Target, a DUF5615 domain-containing protein from the Microgenomates group: MSKKLKFIADESLEYSIVLWLRKLNYDVIAIAEDFPSLEDERVLEKATQETRIIITNDKDFGDLIFLKQLPHKGVVLLRFRTEVVKTKIKFLKSFLKNYSNKIINKFTVIDESKIRIRKSEDS

Starting antibody Fv: VH: EVQLLESGGGLVQPGGSLRLSCAASGFTFSTYLMAWVRQAPGKGLEWVSRISPDSVRIHYADSVKGRFTISRDNSKNTLYLQMNSLRAEDTAVYYCAGYEPPKRKRSSGSSHRRFQHWGQGTLVTVSS VL: DIQMTQSPSSLSASVGDRVTITCRASQSISKGLAWYQQKPGKAPKLLIYKASKLQTGVPSRFSGSGSGTEFSLTISGLQPDDFATYYCQQQDGYSSTFGQGTKVEIK

The predicted pose of the binder on its target:
């Protein structure tokens, strides 16, 4: 009965990944659909207000969290070298299976070789 | 060329129902976010509803929530609006409109055009 | 829903005039605002998106500015083809509400 995670996908995330997350019954807001002119700081603010984890390819969210120290409810930053969406989905599937309960309020970076999870207070 | 063609308007009594259709051509309908916008005679534009390409995210104006249902059939390139419990204030020309979210965007700016494609409208009259 | 308030509701102007239409949002919408032109009996036409970006094919005499809650559309050197009704629309929310419209008429 636990509810699946809630995400907000910024405009950098491939739309087919948004569709895939929704097929798995995750609650995903896509900025490209509902807020197409929203700047990254306002995306972060909205995610915080709605208790959503940001999923993004845009490394600039790291600056918002660590340099500007803005509050968040979790960020998942994709740093894959590949641009092949099918490959990204394979990694994301394994990641969500194994880490979905460990990423709330954390800044998480995922690439082809490893997963790095940081608390915003420790960075 | 892009075309959006609404149909299904007409005269209906209060409390009645009507289903509008919007046939799309000249673009990849299945990647478009679609909307209904209405305009009462002599009045301004009123957004009615919006549906995501996959039909998972749907939003309604407060004035129509619970009475109207937006849907789409991507295999037929068609947008629908089911209108139930119609009221006199629902009398309007109903426009189909759409825009395409980007499939992928690099981090450098740019935004989507909103409602860059519009149909010609179909008239719905709710009267005794 | 976010309310959008346009002013003025109508204005009279001559060819060659500079006119400015304003739009105010009931809460911040960042740059999530579009402007549309509508002529009688026709569907609306997109002019400006993201507050200030000109849609392809729209003459450069149209410009938009603003962010947050205050926005404007300016027509520099009004032409006969510009006499129409103009609407703002907020696009930073689950709803996509329009302003009430501004009718630009020949003086």
């Amino acid at each position: 009965m636990s509810k699946k995670l809630k995400f907000i996908a910024d405009e950098s995330l491939e739309y087919s990944i948004v569709l895939w997350l929704r097929k798995l019954n995750y609650d995903v807001i896509a900025i490209a659909e509902d807020f197409p002119s929203l700047e990254d700081e306002r995306v972060l603010e909205k995610a915080t207000q709605e208790t959503r984890i940001i999923i993004t390819n845009d490394k600039d969210f790291g600056d918002l969290i660590f340099l500007k120290q803005l509050p968040h409810k979790g960020v998942v930053l994709l740093r894959f070298r590949t641009e092949v969406v099918k490959t990204k989905i394979k990694f994301l599937k394994s990641f969500l299976k194994n880490y979905s309960n460990k990423i709330i309020n954390k800044f998480t970076v995922i690439d082809e070789s490893k997963i790095r999870i940081r608390k915003s207070e420790d960075s | 060329e892009v075309q959006l063609l609404e149909s299904g308007g007409g005269l209906v009594q209060p409390g009645g129902s009507l289903r509008l259709s919007c046939a799309a051509s000249g673009f990849t309908f299945s990647t478009y976010l679609m909307a209904w916008v209405r305009q009462a005679p002599g009045k301004g534009l009123e957004w009615v509803s919006r549906i995501s390409p996959d039909s998972v995210r749907i939003h309604y104006a407060d004035s129509v929530k619970g009475r109207f249902t937006i849907s789409r059939d991507n295999s037929k390139n068609t947008l629908y609006l089911q209108m139930n419990s119609l009221r006199a204030e629902d009398t309007a020309v109903y426009y189909c409109a759409g825009y395409e979210p980007p499939k992928r965007k690099r981090s450098s700016g740019s935004s989507h055009r909103r409602f860059q494609h519009w149909g010609q409208g179909t008239l719905v009259t709710v009267s005794s | 829903d976010i309310q959008m308030t346009q002013s003025p509701s109508s204005l009279s102007a001559s060819v060659g005039d500079r006119v400015t239409i304003t739009c105010r949002a009931s809460q911040s919408i960042s740059k999530g605002l579009a402007w549309y032109q509508q002529k009688p009996g026709k569907a609306p036409k997109l002019l400006i998106y993201k507050a200030s970006k000109l849609q392809t094919g729209v003459p450069s005499r149209f410009s938009g500015s603003g962010s947050g809650t205050e926005f404007s559309l300016t027509i520099s050197g009004l032409q006969p083809d510009d006499f129409a009704t103009y609407y703002c629309q907020q696009q930073d929310g689950y709803s996509s509400t329009f302003g009430q419209g501004t009718k630009v008429e020949i003086k």

The site centered on target residues Ala32 to Ser37, where the acidic Glu33 and Asp34 preceded the nonpolar Phe35 and Pro36. Heavy-chain loops also reached Glu14, Tyr15, Arg22 and Glu83, while the light chain met Arg42 and Glu50. Binder residues carry the prefix H: (heavy) or L: (light), target residues carry none, and numbering is sequential along each chain.

All structures were generated by a model, and binding effects were predicted from them rather than measured. Each step was built on and compared with the best design so far, called the reference.

## Step 1: H:P53F

H:Pro53 in CDR-H2, which packed against Tyr15, was replaced by phenylalanine. Predicted affinity decreased sharply. The variant could not be placed confidently on the target, so its contacts were unknown. The large ring may have crowded the site, or the loop may have needed proline's rigidity.

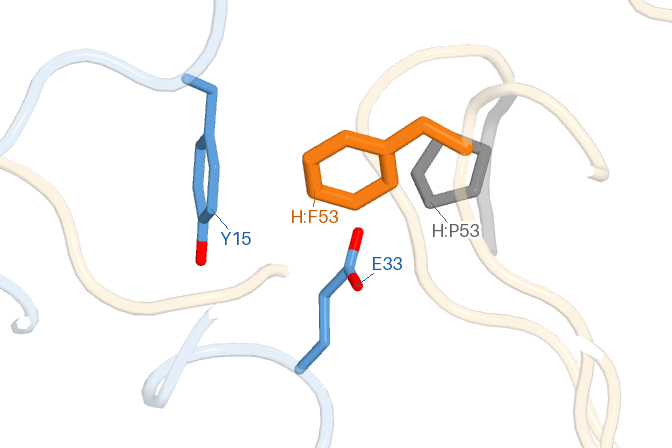
H:P53F near Tyr15 and Glu33, with the old side chain in gray, the new one in orange and target residues in blue. Throughout, dashed lines are the polar contacts of just the one model drawn; the text follows the consensus of the predictions, so the two can differ.

## Step 2: H:P53D

The same proline beside Tyr15 was changed to aspartate. The calculation strongly disfavored this substitution, and again no reliable pose emerged. Besides removing the proline ring, it probably brought a negative charge too near Glu33.

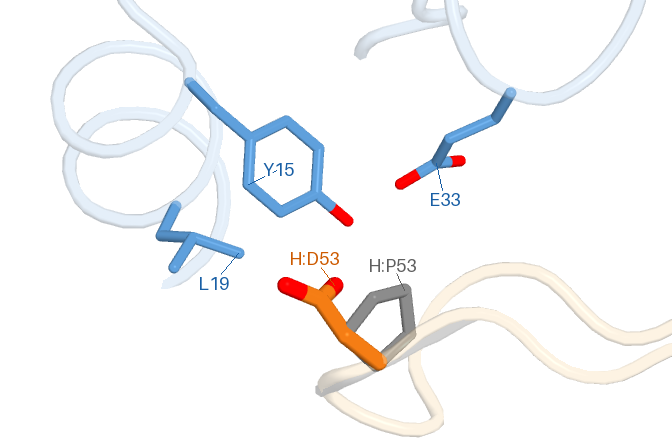
H:P53D laid onto the reference pose, with Tyr15, Leu19 and Glu33.

## Step 3: H:K103Y

H:Lys103 in CDR-H3, whose backbone hydrogen-bonded to that of Tyr15, became tyrosine. Predicted affinity increased, and the variant became the reference. The ring lay against Ser12, Leu13 and Glu14, and H:Arg104 gained a backbone hydrogen bond with Glu11, although L:Ser28 lost its bond to Arg42. A broad aromatic face probably covered this loop better than a flexible lysine.

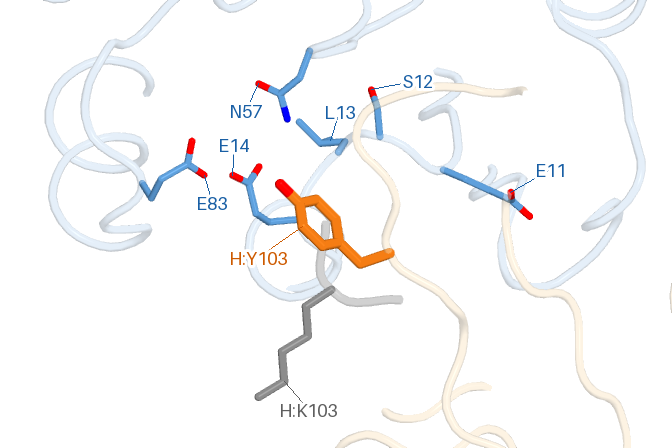
H:K103Y with Ser12, Leu13 and Glu14, the earlier binder laid onto the new pose.

## Step 4: L:Y94F

This substitution removed the hydroxyl of L:Tyr94, a CDR-L3 residue resting on Asp34 and Phe35. The result was a poorer predicted binder. Phenylalanine kept both contacts, so packing did not explain the loss. The hydroxyl may have mattered for reaching Glu50, a bond present in the starting model though not in this reference.

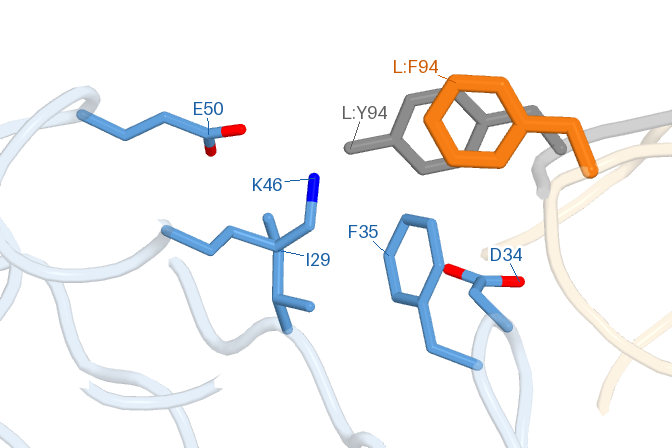
L:Y94F with Asp34, Phe35 and Glu50.

## Step 5: H:Y99F

H:Tyr99 in CDR-H3 hydrogen-bonded to the backbone of Glu33 and was exchanged for phenylalanine. Predicted affinity was essentially unchanged, and tyrosine was retained. Phenylalanine only grazed Glu33, suggesting that the lost bond had contributed little.

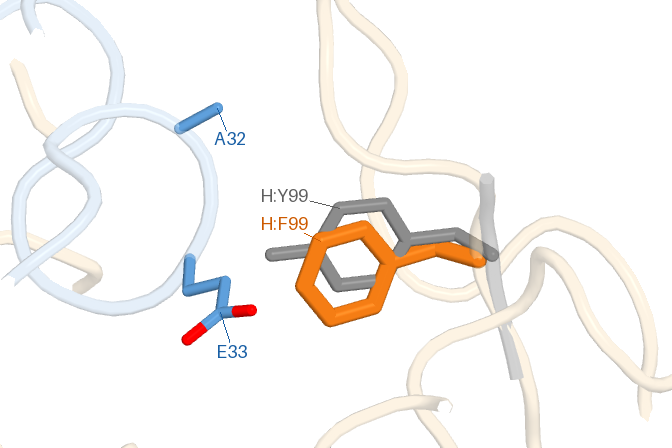
H:Y99F with Ala32 and Glu33.

## Step 6: H:R57Q

Glutamine replaced H:Arg57 in CDR-H2, which formed a salt bridge with Asp34 but lay close to the like-charged Arg22. The calculation disfavored the change. Glutamine made only marginal contact with Arg22, Val28, Glu33 and Asp34. The salt bridge was apparently worth more than relief from the repulsion.

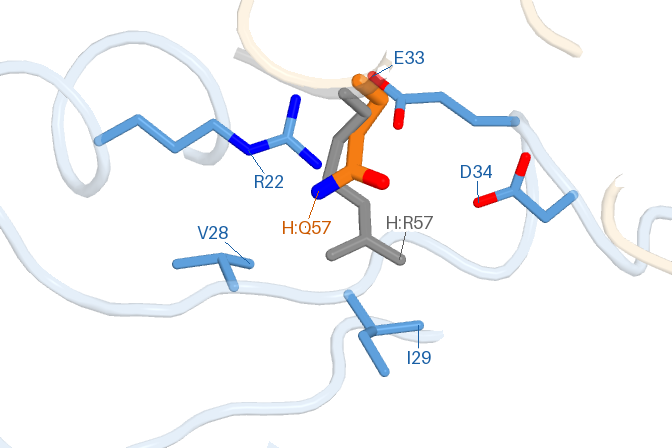
H:R57Q with Arg22, Val28, Glu33 and Asp34.

## Step 7: L:G93S

L:Gly93 in CDR-L3, joined to Asp34 by a hydrogen bond between backbones, was changed to serine. This gave a better predicted binder, which became the reference. Serine lost that bond and merely brushed Asp34 and Phe35. However, H:Arg57 gained a salt bridge with Asp27 and packing against Ile29, and L:Asp92 paired with Arg42. The benefit was probably indirect, with a small side chain settling the loop into a better position.

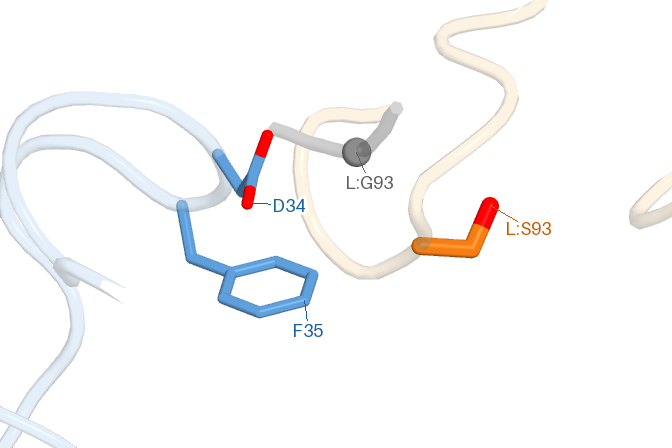
L:G93S with Asp34 and Phe35.

## Step 8: H:P53L

Leucine was introduced in place of H:Pro53, which still rested against Tyr15. Predicted affinity fell. Leucine preserved that contact, but H:Arg104 lost salt bridges with Asp10, Asp40 and Asp58. Since aromatic, acidic and aliphatic replacements had all been disfavored, proline's compact shape and backbone constraint seemed more important than hydrophobicity alone.

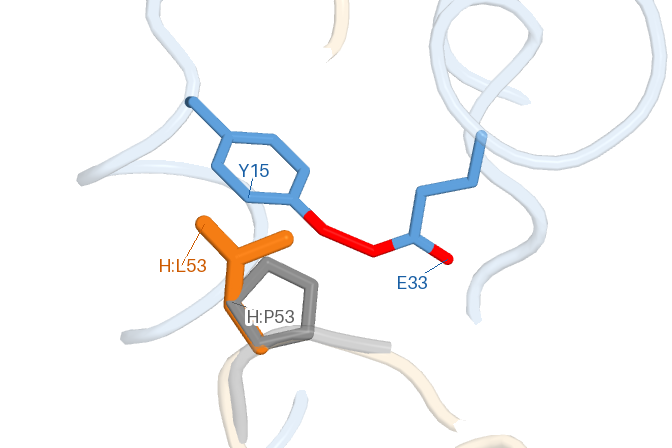
H:P53L with Tyr15 and Glu33.

## Step 9: H:P101V

H:Pro101 in CDR-H3, in contact with Tyr15 and Ala32, became valine. The substitution was favored by the calculation and carried forward. Valine kept both contacts and added Glu33, while H:Tyr103 gained packing against Ser16. H:Arg104 lost its salt bridges with Asp10 and Asp40 and its backbone bond with Glu11. Fuller packing by the branched side chain probably outweighed those losses.

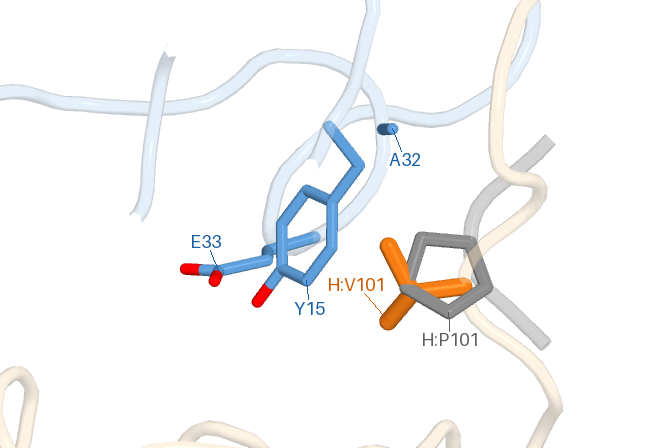
H:P101V with Tyr15, Ala32 and Glu33.

## Step 10: L:D92Y

L:Asp92 in CDR-L3 formed salt bridges with Arg42 and Lys46, and its backbone hydrogen-bonded to Lys46. Replacing it with tyrosine decreased predicted affinity. The ring packed against Leu38 and Lys46, the backbone bond survived, and L:Ser30 gained a hydrogen bond to Glu39. These contacts apparently could not make up for removing the negative charge from a basic patch.

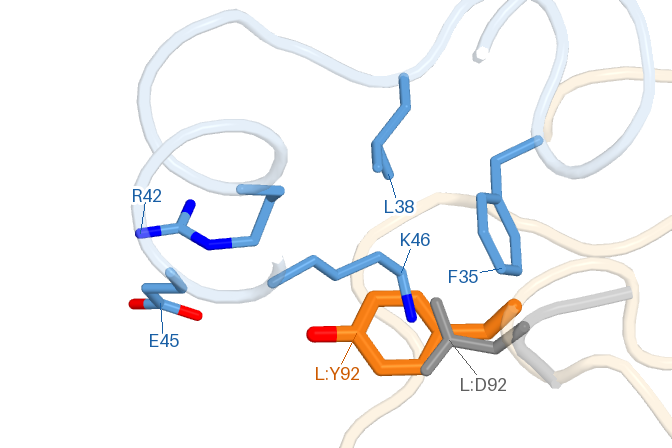
L:D92Y with Leu38, Arg42 and Lys46.

## Step 11: H:Y103F

H:Tyr103 was changed to phenylalanine. The tyrosine had packed along Glu14, Tyr15 and Ser16, hydrogen-bonding to Ser16 and, through its backbone, to Tyr15. The calculation rated the two designs about equally, and the reference was kept. Phenylalanine contacted Glu14 and Val85 and preserved the backbone bond, although H:Arg104 lost its packing against Ser12. The ring therefore seemed to matter more than the hydroxyl.

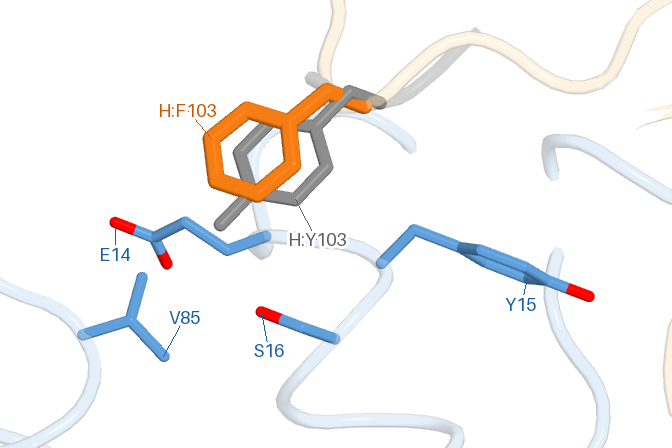
H:Y103F with Glu14, Tyr15, Ser16 and Val85.

## Step 12: L:Y94W

Tryptophan replaced L:Tyr94, which in this reference lay against Ile29, Asp34, Phe35 and Glu50 and hydrogen-bonded to Glu50. The variant was a poorer predicted binder. Only a glancing contact with Phe35 remained, suggesting that the larger ring did not fit. Together with step 4, this pointed to a need for both tyrosine's size and its hydroxyl.

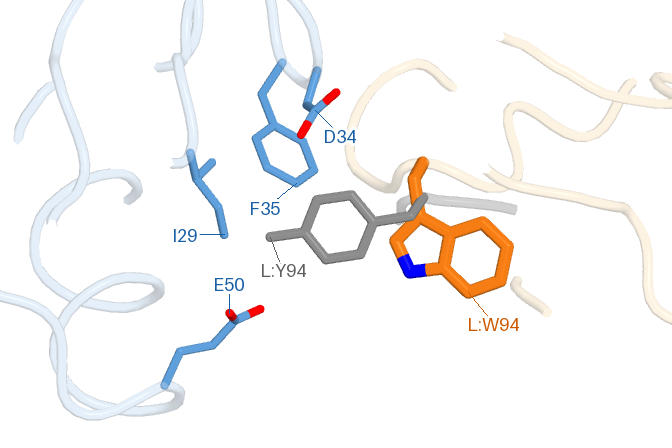
L:Y94W with Ile29, Asp34, Phe35 and Glu50.

## Step 13: H:S52D

H:Ser52 in CDR-H2, only lightly in contact with Arg22 and Glu33, became aspartate. A large decrease in predicted affinity followed, and the pose was too uncertain to assign contacts. A carboxylate near Glu33 and the binder's own H:Asp54 may have caused more repulsion than Arg22 could offset.

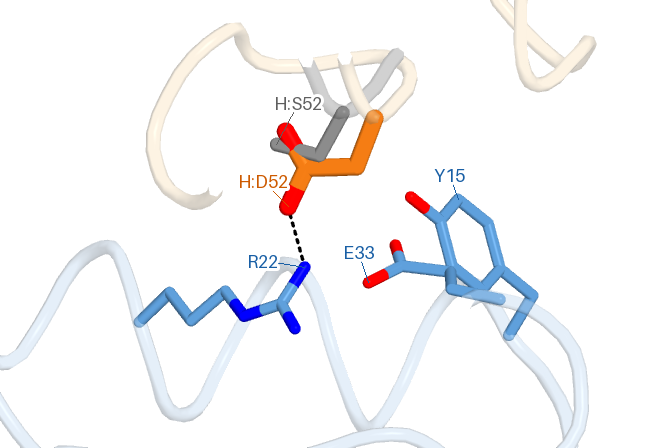
H:S52D with Tyr15, Arg22 and Glu33.

## Step 14: L:Q91W

L:Gln91 in CDR-L3 scarcely reached Asp34 and Phe35 and was exchanged for tryptophan. Predicted affinity increased, making this variant the reference. The indole packed against Pro36, while H:Tyr99 lost its bond to the Glu33 backbone and H:Arg104 its packing against Ser12. Aromatic rings pair well with proline, and covering this nonpolar surface probably explained the gain.

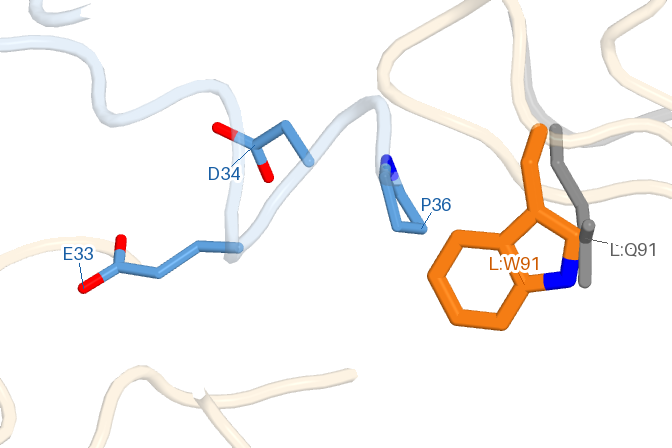
L:Q91W with Glu33, Asp34 and Pro36.

## Step 15: L:S93I

Isoleucine replaced L:Ser93, which sat at the fringe of Asp34 and Phe35. The variant was a much poorer predicted binder. Isoleucine packed against Ile29, Asp34 and Lys46, H:Tyr99 gained contacts with Ala32 and Pro36, and H:Arg104 returned to Ser12. However, H:Arg50 lost its packing against Asp34, H:Pro53 its contact with Glu33, and H:Arg57 its salt bridge with Asp27. A position that accommodated serine probably could not take a bulkier side chain without displacing CDR-H2.

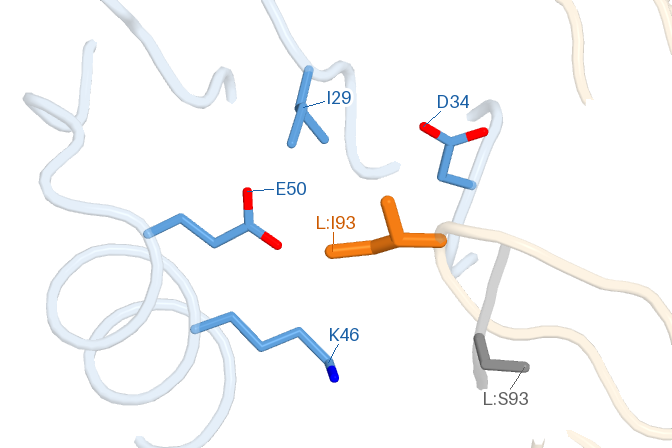
L:S93I with Ile29, Asp34 and Lys46, the earlier binder laid onto the new pose.

## Final design

The best design came from step 14 and combined H:P101V, H:K103Y, L:Q91W and L:G93S. It was a far better predicted binder than the starting Fv, and its interface was modelled with confidence.

Final sequence: VH: EVQLLESGGGLVQPGGSLRLSCAASGFTFSTYLMAWVRQAPGKGLEWVSRISPDSVRIHYADSVKGRFTISRDNSKNTLYLQMNSLRAEDTAVYYCAGYEVPYRKRSSGSSHRRFQHWGQGTLVTVSS VL: DIQMTQSPSSLSASVGDRVTITCRASQSISKGLAWYQQKPGKAPKLLIYKASKLQTGVPSRFSGSGSGTEFSLTISGLQPDDFATYYCQQWDSYSSTFGQGTKVEIK

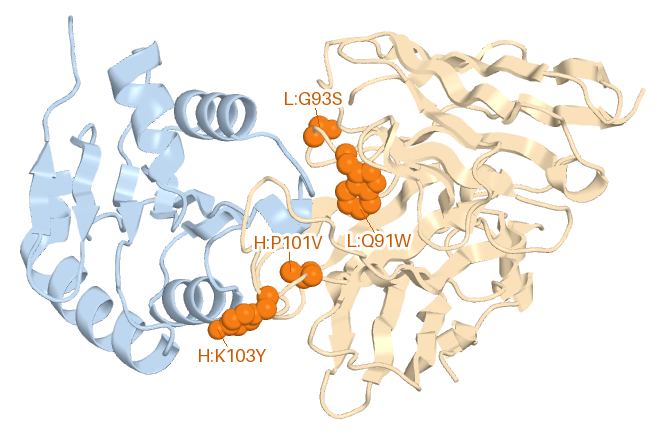
The final complex, with the target in pale blue, the binder in pale orange and side chains that differ from the start as orange spheres.

The predictions favored close packing on the target's nonpolar surfaces: valine at H:101 against Tyr15 and Ala32, tryptophan at L:91 against Pro36, and either tyrosine or phenylalanine at H:103 along Glu14. They also favored keeping proline at H:53 beside Tyr15, and tyrosine at L:94 to cover Phe35 and reach Glu50. The hydroxyl of H:Tyr99 appeared dispensable.

Around this packing, the calculation preferred complementary charges, with arginine at H:57 facing Asp27 and Asp34, and aspartate at L:92 facing Arg42 and Lys46. The final model also paired H:Arg50 with Asp34, H:Asp54 with Arg22, and CDR-H3 arginines with Glu11, Glu14 and Glu83, although those positions were not varied.

Small serines were preferred at H:52 and L:93. The changes to avoid, according to the predictions, were acidic side chains near Glu33 at H:52 or H:53, extra bulk at H:53, L:93 or L:94, and neutral replacements for the salt-bridging residues at H:57 and L:92.